# A minibinder against a Sphingomonadaceae DUF4065 protein

The starting design was a 63-residue, three-helix minibinder modelled against a DUF4065 domain-containing protein from Sphingomonadaceae.

Target sequence: MSVVLQDRTEAVAHYVIARSDPNKLGAVKLNKVMWFADIEAYRRFGTTITGQMSYEKRQHGPVPNNIVRSIRRLEQDDAIATREVPTFGGITRREHIWLKKPNVAIFSADEVDILNEAIDWVCHGHTAKSISELSHDALWEAAELGEQIPIGAASISADDIDGDDMAWALKEMSHC

Starting binder: HLTLLLIVSILVRQTARAVPPDSNRRILVNYVQNILAKKYGVSPEELEDLESTMERLFDKLSQ

Structure prediction before any mutation:
């Protein structure tokens, strides 16, 4: 077993925390950044940046598997600190503040670009041009709380009908 | 003359190719149903009628 088994989920979380304004990135938005980044990587390359192929459905959105453990490990290594900050309305939110530089060398240039775009989209309200909101809503609604949501389904675009898909579908209709 | 069956067949195939083979079938069927409702305006009654067809298509693609 290799000593580089620190999973890519921890590395991605560290990168996102380090490259984001803590006032704009909370725990919920961290999960959203990771979700959109993995979908875009899957759409472009057939792989995810975290290596996860499904996320867990939670009340406020899809959550990377083992994210709580990943954050705990980063805290234990003094790579980040977590604080609770009061918000309007008496509810606190969790902020993550980076203390050590993330390991960027494990990411390709394309992966870094995707991560930066996802951070910008989630934290600054820009629309991610390559992500279909209809597919995201349809997929999230299709699962029950606690179930695994396959990331690949969210990467489907109506404009990406493959000739093989069409040929197969036409053949199936001839058997109906 | 693109039919609802053609649209369903394409969506099922695209979904099956995009996900791990051990993905929860119920989620995949619900997902396709949600796309049909949201994008193509398919009624709840038609979605119910199509469910067995979607299951058969997913079964065929898992062979």
């Amino acid at each position: 077993m290799s000593v580089v088994l620190q999973d890519r989920t921890e590395a991605v979380a560290h990168y996102v925390i380090a490259r984001s304004d803590p006032n704009k990135l909370g725990a919920v938005k961290l999960n959203k950044v990771m979700w959109f980044a993995d979908i875009e990587a899957y759409r472009r390359f057939g792989t995810t940046i975290t290596g996860q192929m499904s996320y867990e459905k939670r009340q406020h959105g899809p959550v990377p598997n083992n994210i709580v453990r990943s954050i705990r490990r980063l805290e234990q290594d003094d790579a980040i600190a977590t604080r609770e900050v009061p918000t309007f309305g008496g509810i606190t939110r969790r902020e993550h503040i980076w203390l050590k530089k993330p390991n960027v060398a494990i990411f390709s240039a394309d992966e870094v670009d995707i991560l930066n775009e996802a951070i910008d989209w989630v934290c600054h309200g820009h629309t991610a041009k390559s992500i279909s909101e209809l597919s995201h809503d349809a997929l999230w609604e299709a699962a029950e709380l606690g179930e695994q949501i396959p990331i690949g389904a969210a990467s489907i675009s109506a404009d990406d009908i493959d000739g093989d898909d069409m040929a197969w579908a036409l053949k199936e209709m001839s058997h109906c | 003359h693109l039919t609802l069956l053609l649209i369903v067949s394409i969506l099922v195939r695209q979904t099956a190719r995009a996900v791990p083979p051990d993905s929860n079938r119920r989620i995949l069927v619900n997902y396709v149903q949600n796309i049909l409702a949201k994008k193509y305006g398919v009624s709840p009654e038609e979605l119910e009628d199509l469910e067995s067809t979607m299951e058969r298509l997913f079964d065929k693609l898992s062979q």

Binder helix 1 lay along the target's Ile156 to Met173, and helix 2 covered Leu134 to Glu147, reaching across to Ala153. Helix 3 met the target at Trp168 and Glu172. All structures and outcomes described here are computed predictions, plausible but untested by experiment.

Each variant was compared with the parent sequence, meaning the best design up to that point. Replaced residues always belong to the binder, and the residues they touch to the target.

## Helices 1 and 2 and their connecting loop

S23G/I27V/L28K changed Ile27, which rested against the target's Ala143 and Glu147, along with Ser23 and Leu28, which only grazed Pro150. According to the structural model, these replacements greatly decreased binding. The variant could not be placed reliably, so no contacts explain the result, although valine's shorter reach may have contributed.

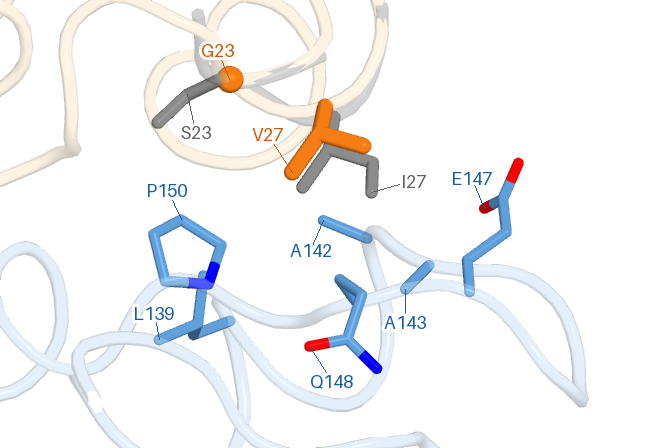
I27V and S23G laid onto the parent's pose, with old side chains in gray, new in orange, and target residues including Ala143, Glu147 and Pro150 in blue. The close-ups each come from a single predicted structure, whose polar contacts are dashed; some don't hold up in repeat predictions, and the text doesn't count them.

A18I/I27V paired the same shortening of Ile27 with a replacement of Ala18, which sat against the target's Gly152 and hydrogen-bonded through its backbone to Tyr42. The variant's predicted grip loosened sharply. No dependable complex emerged. A close approach to glycine may leave little room for isoleucine, but I27V could equally have been responsible.

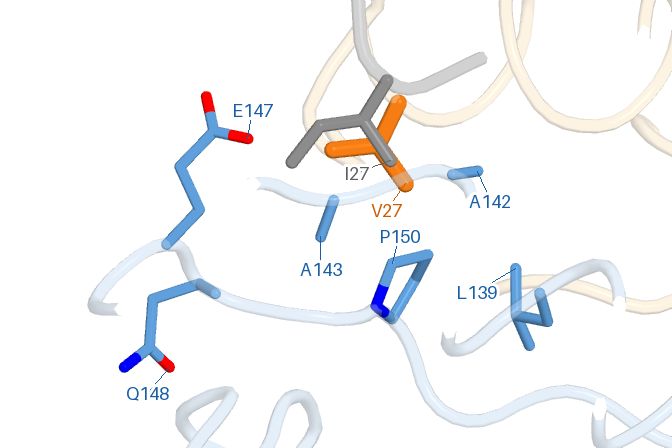
I27V beside the target's Ala143, Glu147 and Pro150.

L6E/Q14K put two charges into helix 1. Leu6 had touched the target's Met166, Ala169, Leu170 and Met173, and Gln14 had touched Ile156. With these replacements, the complex was expected to form far more readily, and the variant became the parent sequence. Lys14 met the target's Ala158 and formed a salt bridge with Asp165, while Glu6 kept only Ala169 and Met173. Elsewhere, binder Arg17 lost its bridge to Asp162. A positive charge plausibly suited this aspartate-rich stretch of the target, though neither replacement was tested alone.

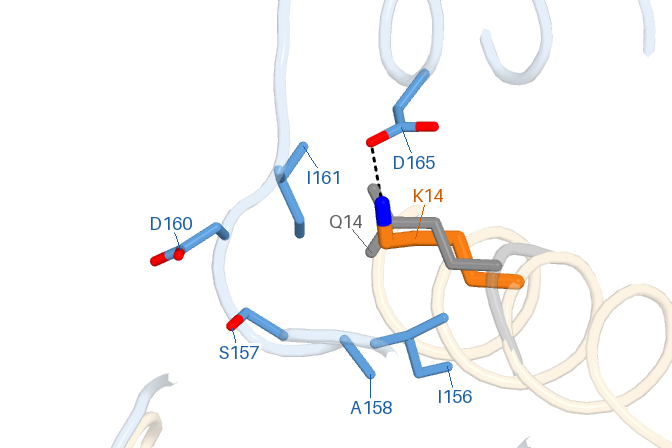
Q14K among the target's Ile156, Ala158, Asp160 and Asp165.

Y31R/N34M/I35M altered the face of helix 2. Tyr31 had nestled among the target's Ser135, Ala138, Leu139, Ala153 and Ala158, Asn34 had hydrogen-bonded to the Ala138 backbone, and Ile35 had touched Leu134, Ala158 and Asp159. The model predicted decreased binding. Arg31 bonded to the target backbone at Ala153 and Ile156 but covered less of the patch, Met34 lost the hydrogen bond, and Met35 shifted to Ile156 and Ser157. The new polar contacts probably did not repay the loss of the ring and the amide.

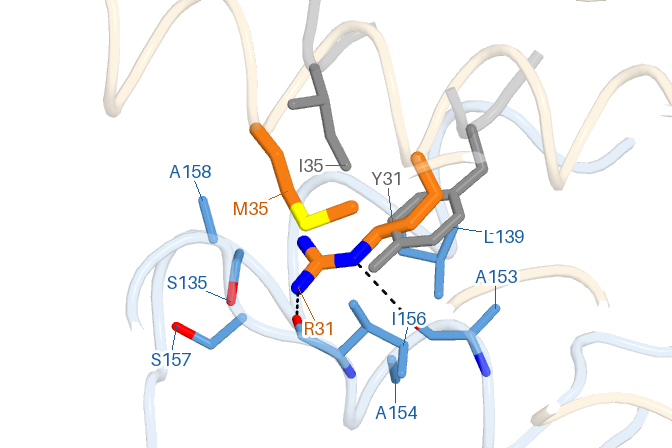
Y31R and I35M near the target's Leu139, Ala153, Ile156 and Ser157.

E6T/K38G replaced Glu6, which touched the target's Ala169 and Met173, and Lys38, which lay across Leu134, Asp137 and Ala138 and paired with Glu141. The modelled grip loosened. Thr6 only brushed the same partners, and Gly38 made no lasting contact. Glycine removes both packing and charge and tends to destabilize helices, making it the likelier cause.

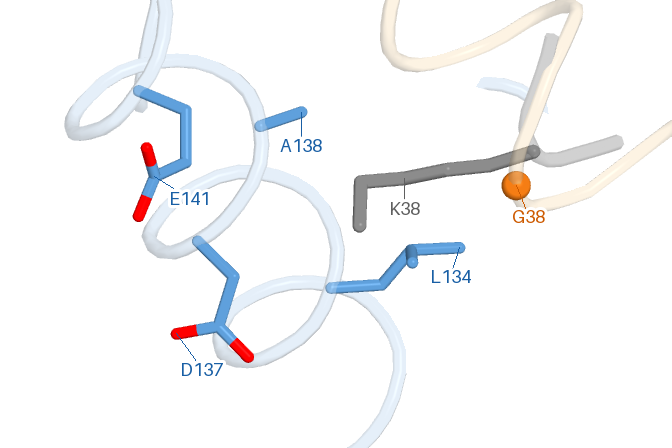
K38G opposite the target's Leu134, Asp137, Ala138 and Glu141.

A18G/Y31K removed the Ala18 methyl group from beside the target's Gly152 and Ile156, and the Tyr31 ring from the patch around Ala138, Leu139 and Ala153. The complex was predicted to form much less readily. Gly18 made a backbone hydrogen bond to Gly152, and Lys31 touched Leu139 and paired with Asp137. Binder Asn30 and Asn34 both lost their bonds to the target backbone, suggesting that helix 2 no longer sat as snugly.

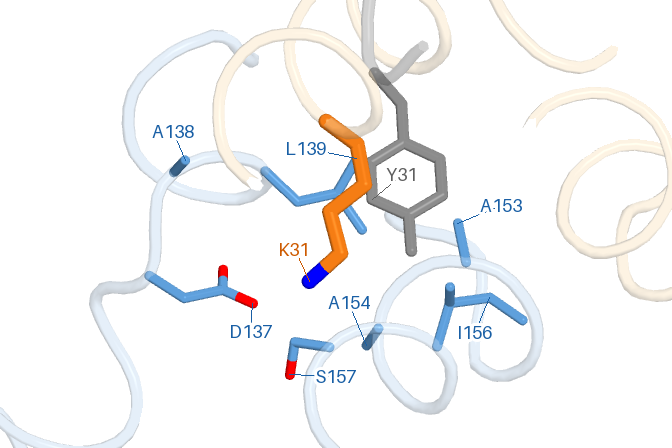
Y31K with the target's Asp137, Ala138, Leu139 and Ala153.

E6I/V19F/I35W introduced hydrophobic bulk at three sites. Glu6 had contacted the target's Ala169 and Met173, Val19 had rested on Pro150, Gly152 and Ala153, and Ile35 on Leu134, Ala158 and Asp159. In the model, binding fell steeply. The variant had no trustworthy placement, so crowding by the two aromatic rings is only a conjecture.

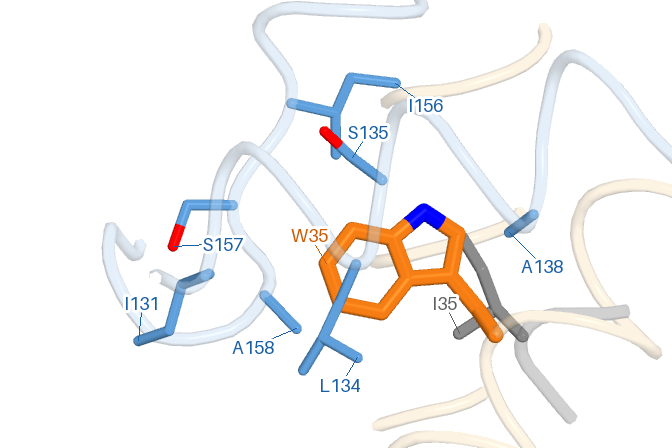
I35W near the target's Leu134, Ser135, Ala138 and Ala158.

A18T/K39I changed Ala18, next to the target's Gly152 and Ile156, and Lys39, which touched Leu134 and held Asp159 by a salt bridge and a backbone hydrogen bond. The computed grip slackened. Thr18 kept alanine's contacts and added a bond to the Gly152 backbone, while Ile39 lay against Ile131 and Leu134. Giving up the link to Asp159 may have outweighed those additions.

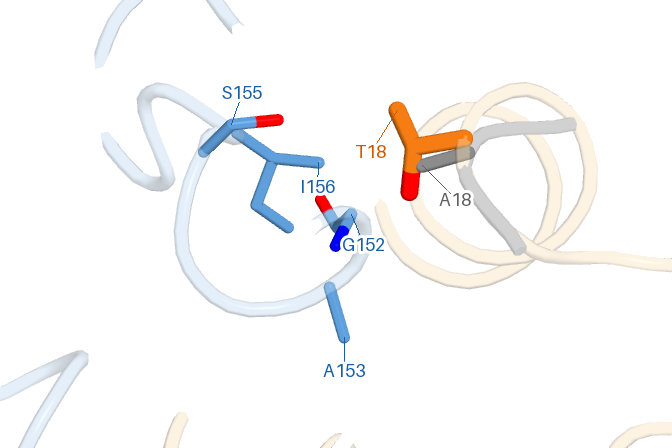
A18T beside the target's Gly152, Ala153, Ser155 and Ile156.

## The target's acidic side chains and the nonpolar patches between them

R26D/N34H/K60R affected three polar links: Arg26 to the target's Glu147, Asn34 to the Ala138 backbone, and Lys60 to Glu172. The complex was expected to form far less readily. Its geometry was too uncertain to read. K60R preserved the charge, whereas R26D could have turned attraction to Glu147 into repulsion.

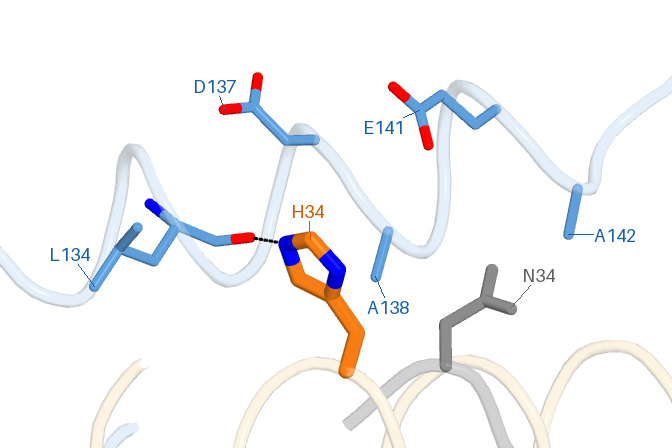
N34H facing the target's Asp137, Ala138, Glu141 and Ala142.

I7W/I27P/K39R replaced Ile7, which skimmed the target's Ile161, Ile27, which lay on Ala143 and Glu147, and Lys39, the partner of Leu134 and Asp159. The model indicated a large decrease in binding. It gave no reliable arrangement of the chains. Proline lacks a backbone amide hydrogen and may have distorted helix 2, though the other replacements cannot be excluded.

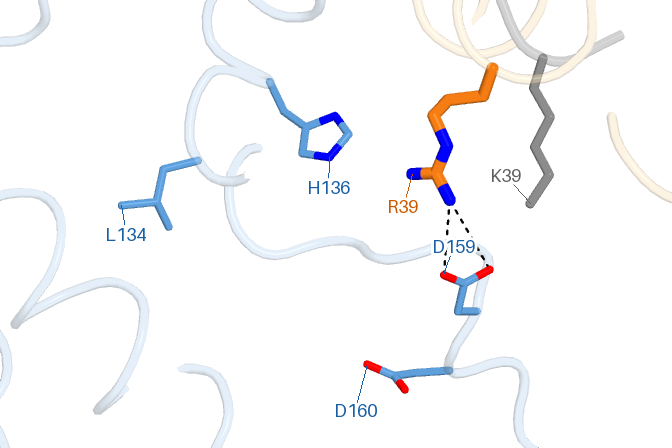
K39R with the target's Leu134, His136, Asp159 and Asp160.

S9A/Y31F/D49K made one replacement in each helix. Ser9 had touched the target's Trp168, Tyr31 had occupied the patch around Leu139 and Ala153, and Asp49 had no persistent contact. The predicted grip tightened, and this variant became the parent sequence. Ala9 settled against the target's Ala169 and Met173, and Phe31 kept most of tyrosine's neighbours, exchanging Ala158 for Ile156. Lys49 stayed out of the interface, and binder Lys14 lost its bridge to Asp165. Removing hydroxyl groups probably suited these largely nonpolar surfaces, although no single replacement can be credited.

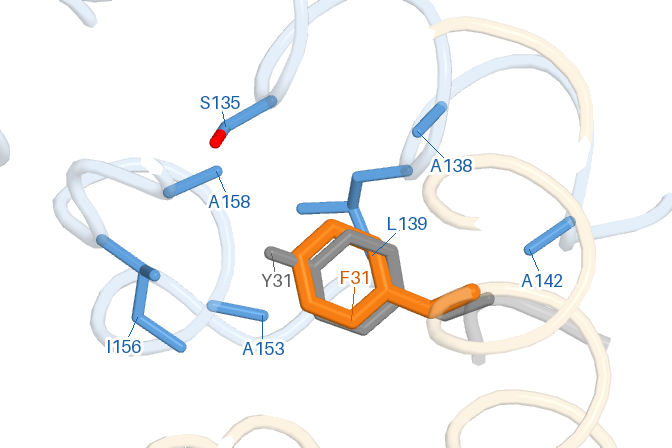
Y31F among the target's Ser135, Ala138, Leu139, Ala153 and Ile156.

K14L/R26D removed two positive charges. Lys14 by then touched the target's Ile156 and hydrogen-bonded to the backbone of Ser157 and Asp160, while Arg26 paired with Glu147. The modelled complex formed much less readily. Leu14 lay against Asp160 and Ile161 without those bonds, Asp26 found no steady partner, and binder Lys39 lost its bridge to Asp159. A more negative binder was probably a poorer match for this acidic surface.

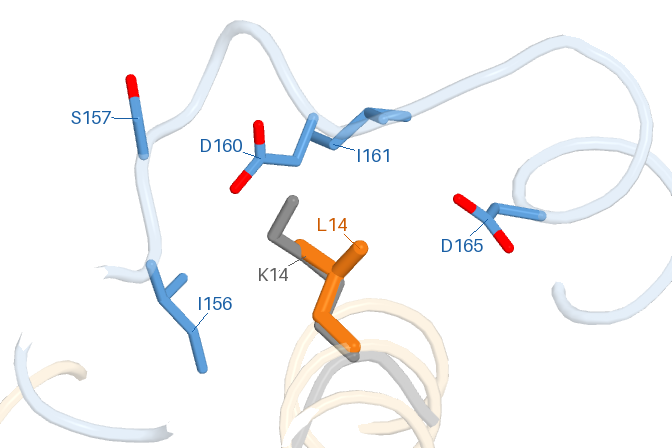
K14L beside the target's Ile156, Ser157, Asp160 and Ile161.

## The target's C-terminal helix and the surface under helix 2

R17K/L57Y/L61M changed Arg17, which bridged the target's Asp162 and Asp165, and two helix 3 leucines on Trp168, of which Leu57 also reached Glu172 and Met173. According to the model, binding decreased. Lys17 lost both bridges and only grazed the target's Tyr42, Tyr57 scarcely reached Met173, and Met61 stayed on Trp168. Arginine's broad guanidinium group may span two carboxylates better than lysine can, but the lost packing at position 57 could also have mattered.

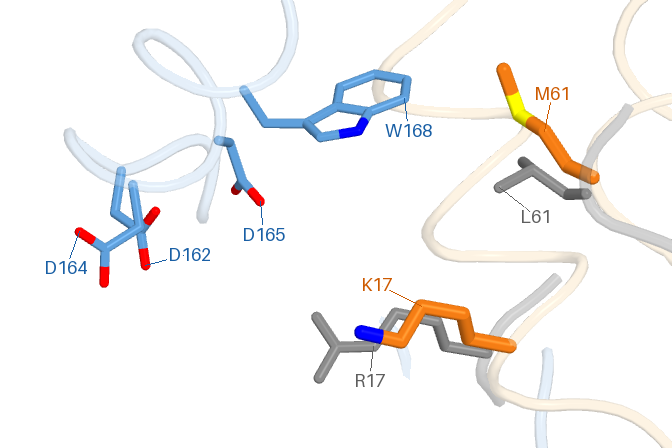
R17K and L61M with the target's Asp162, Asp164, Asp165 and Trp168.

I10L/I35V made two conservative replacements. Ile10 had sat among the target's Ile161, Asp165, Met166 and Ala169, whereas Ile35 by then only brushed Leu134, Ser135, Ala138 and Ala158. The predicted grip loosened greatly. No contacts could be assigned with confidence. The closer involvement of Ile10 suggests that its branching shape mattered, without proving it.

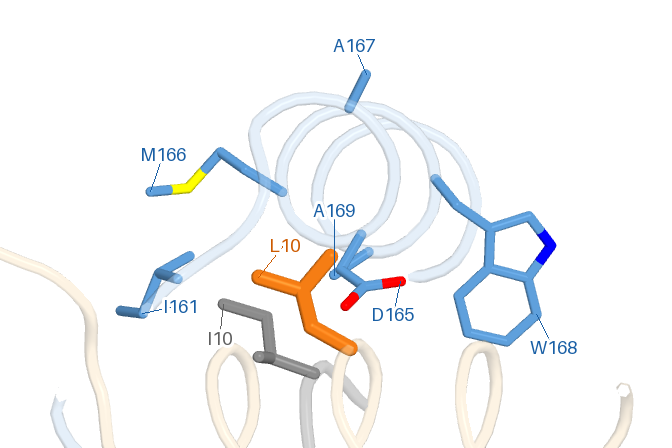
I10L laid onto the parent's pose, near the target's Ile161, Asp165, Met166 and Ala169.

P20D/K38D put aspartate in place of Pro20, which lightly touched the target's Met53, and Lys38, which lay over Leu134, Asp137 and Ala138 and bridged to Glu141. The complex was computed to form far less readily. The binder's position was unresolved, but Asp38 would probably face repulsion from Asp137 and Glu141, and losing proline may have made the binder's loop more flexible.

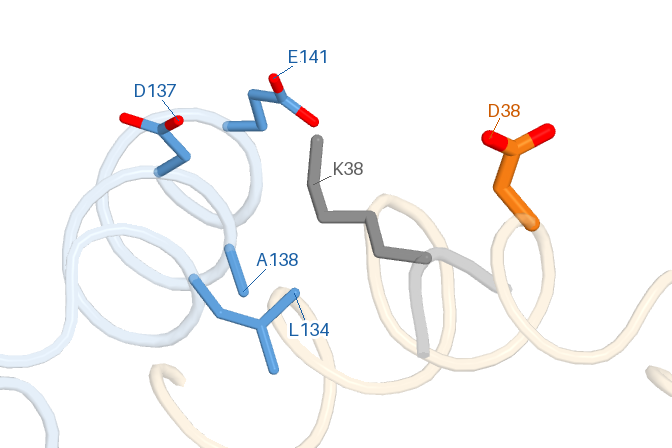
K38D laid onto the parent's pose, opposite the target's Leu134, Asp137 and Glu141.

## Around the target's Gly152 and Ala142

L2N/A18G/I27Y changed Leu2, on the target's Met166, Ala18, on Gly152 and Ile156, and Ile27, on Ala143 and Glu147. The model predicted much weaker binding. It offered no credible bound structure. Losing two nonpolar contacts while fitting a large ring at a third is a possible explanation.

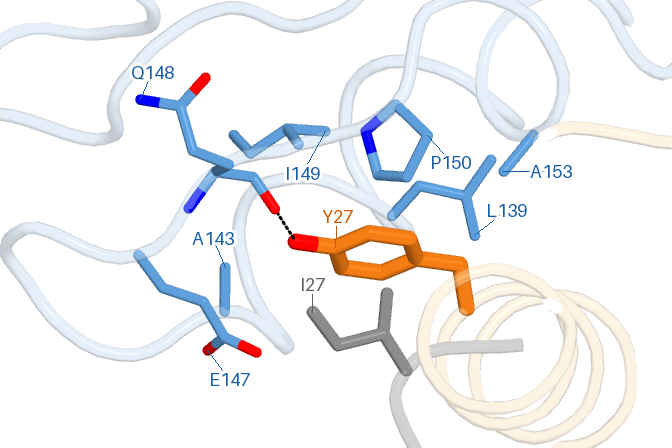
I27Y near the target's Leu139, Ala143, Glu147 and Pro150.

A18L/N30F enlarged Ala18, beside the target's Gly152 and Ile156, and Asn30, which touched Ala142 and hydrogen-bonded to its backbone. The expected grip was far looser. The variant could not be positioned with any certainty. Leucine may have been too large for its site, and a phenylalanine side chain cannot supply asparagine's hydrogen bond.

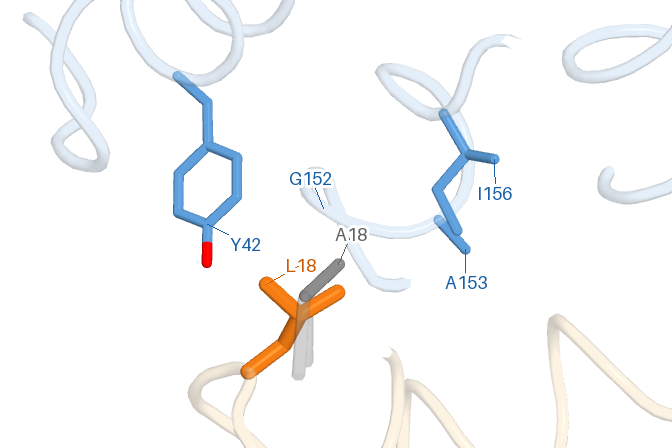
A18L laid onto the parent's pose, beside the target's Tyr42, Gly152, Ala153 and Ile156.

## The whole interface

The best design carried L6E/Q14K and S9A/Y31F/D49K, and its predicted binding was far better than that of the start.

Final binder: HLTLLEIVAILVRKTARAVPPDSNRRILVNFVQNILAKKYGVSPEELEKLESTMERLFDKLSQ

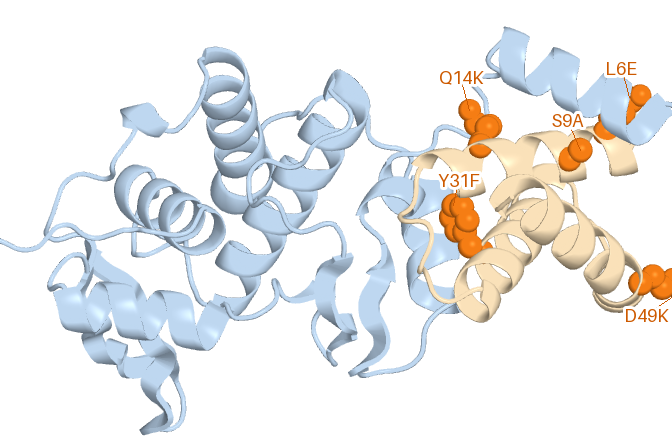
The final complex, with the target in pale blue, the binder in pale orange, and side chains that differ from the start as orange spheres.

Because every variant combined replacements, preferences at single positions remain inferences. The predictions favored positive side chains facing the target's acids: binder Arg13 and Arg17 near Asp165, Arg26 at Glu147, Lys38 at Glu141, Lys39 at Asp159, and Arg56 and Lys60 at Glu172, with Lys14 bonding to the backbone of the acidic loop.

Between those charges, they favored closely fitting nonpolar residues on the binder: alanine at 9 and 18, isoleucine at 10 and 27, valine at 19, an aromatic ring at 31, and leucines at 57 and 61 against the target's Trp168. Binder Asn30 and Asn34 supplied small amides that could reach the target backbone.

The changes to avoid, on these predictions, were acids at binder positions 26 and 38, a positive charge in place of the ring at 31, loss of either asparagine, and changes of size or shape at 10, 18 and 27, even those that look conservative.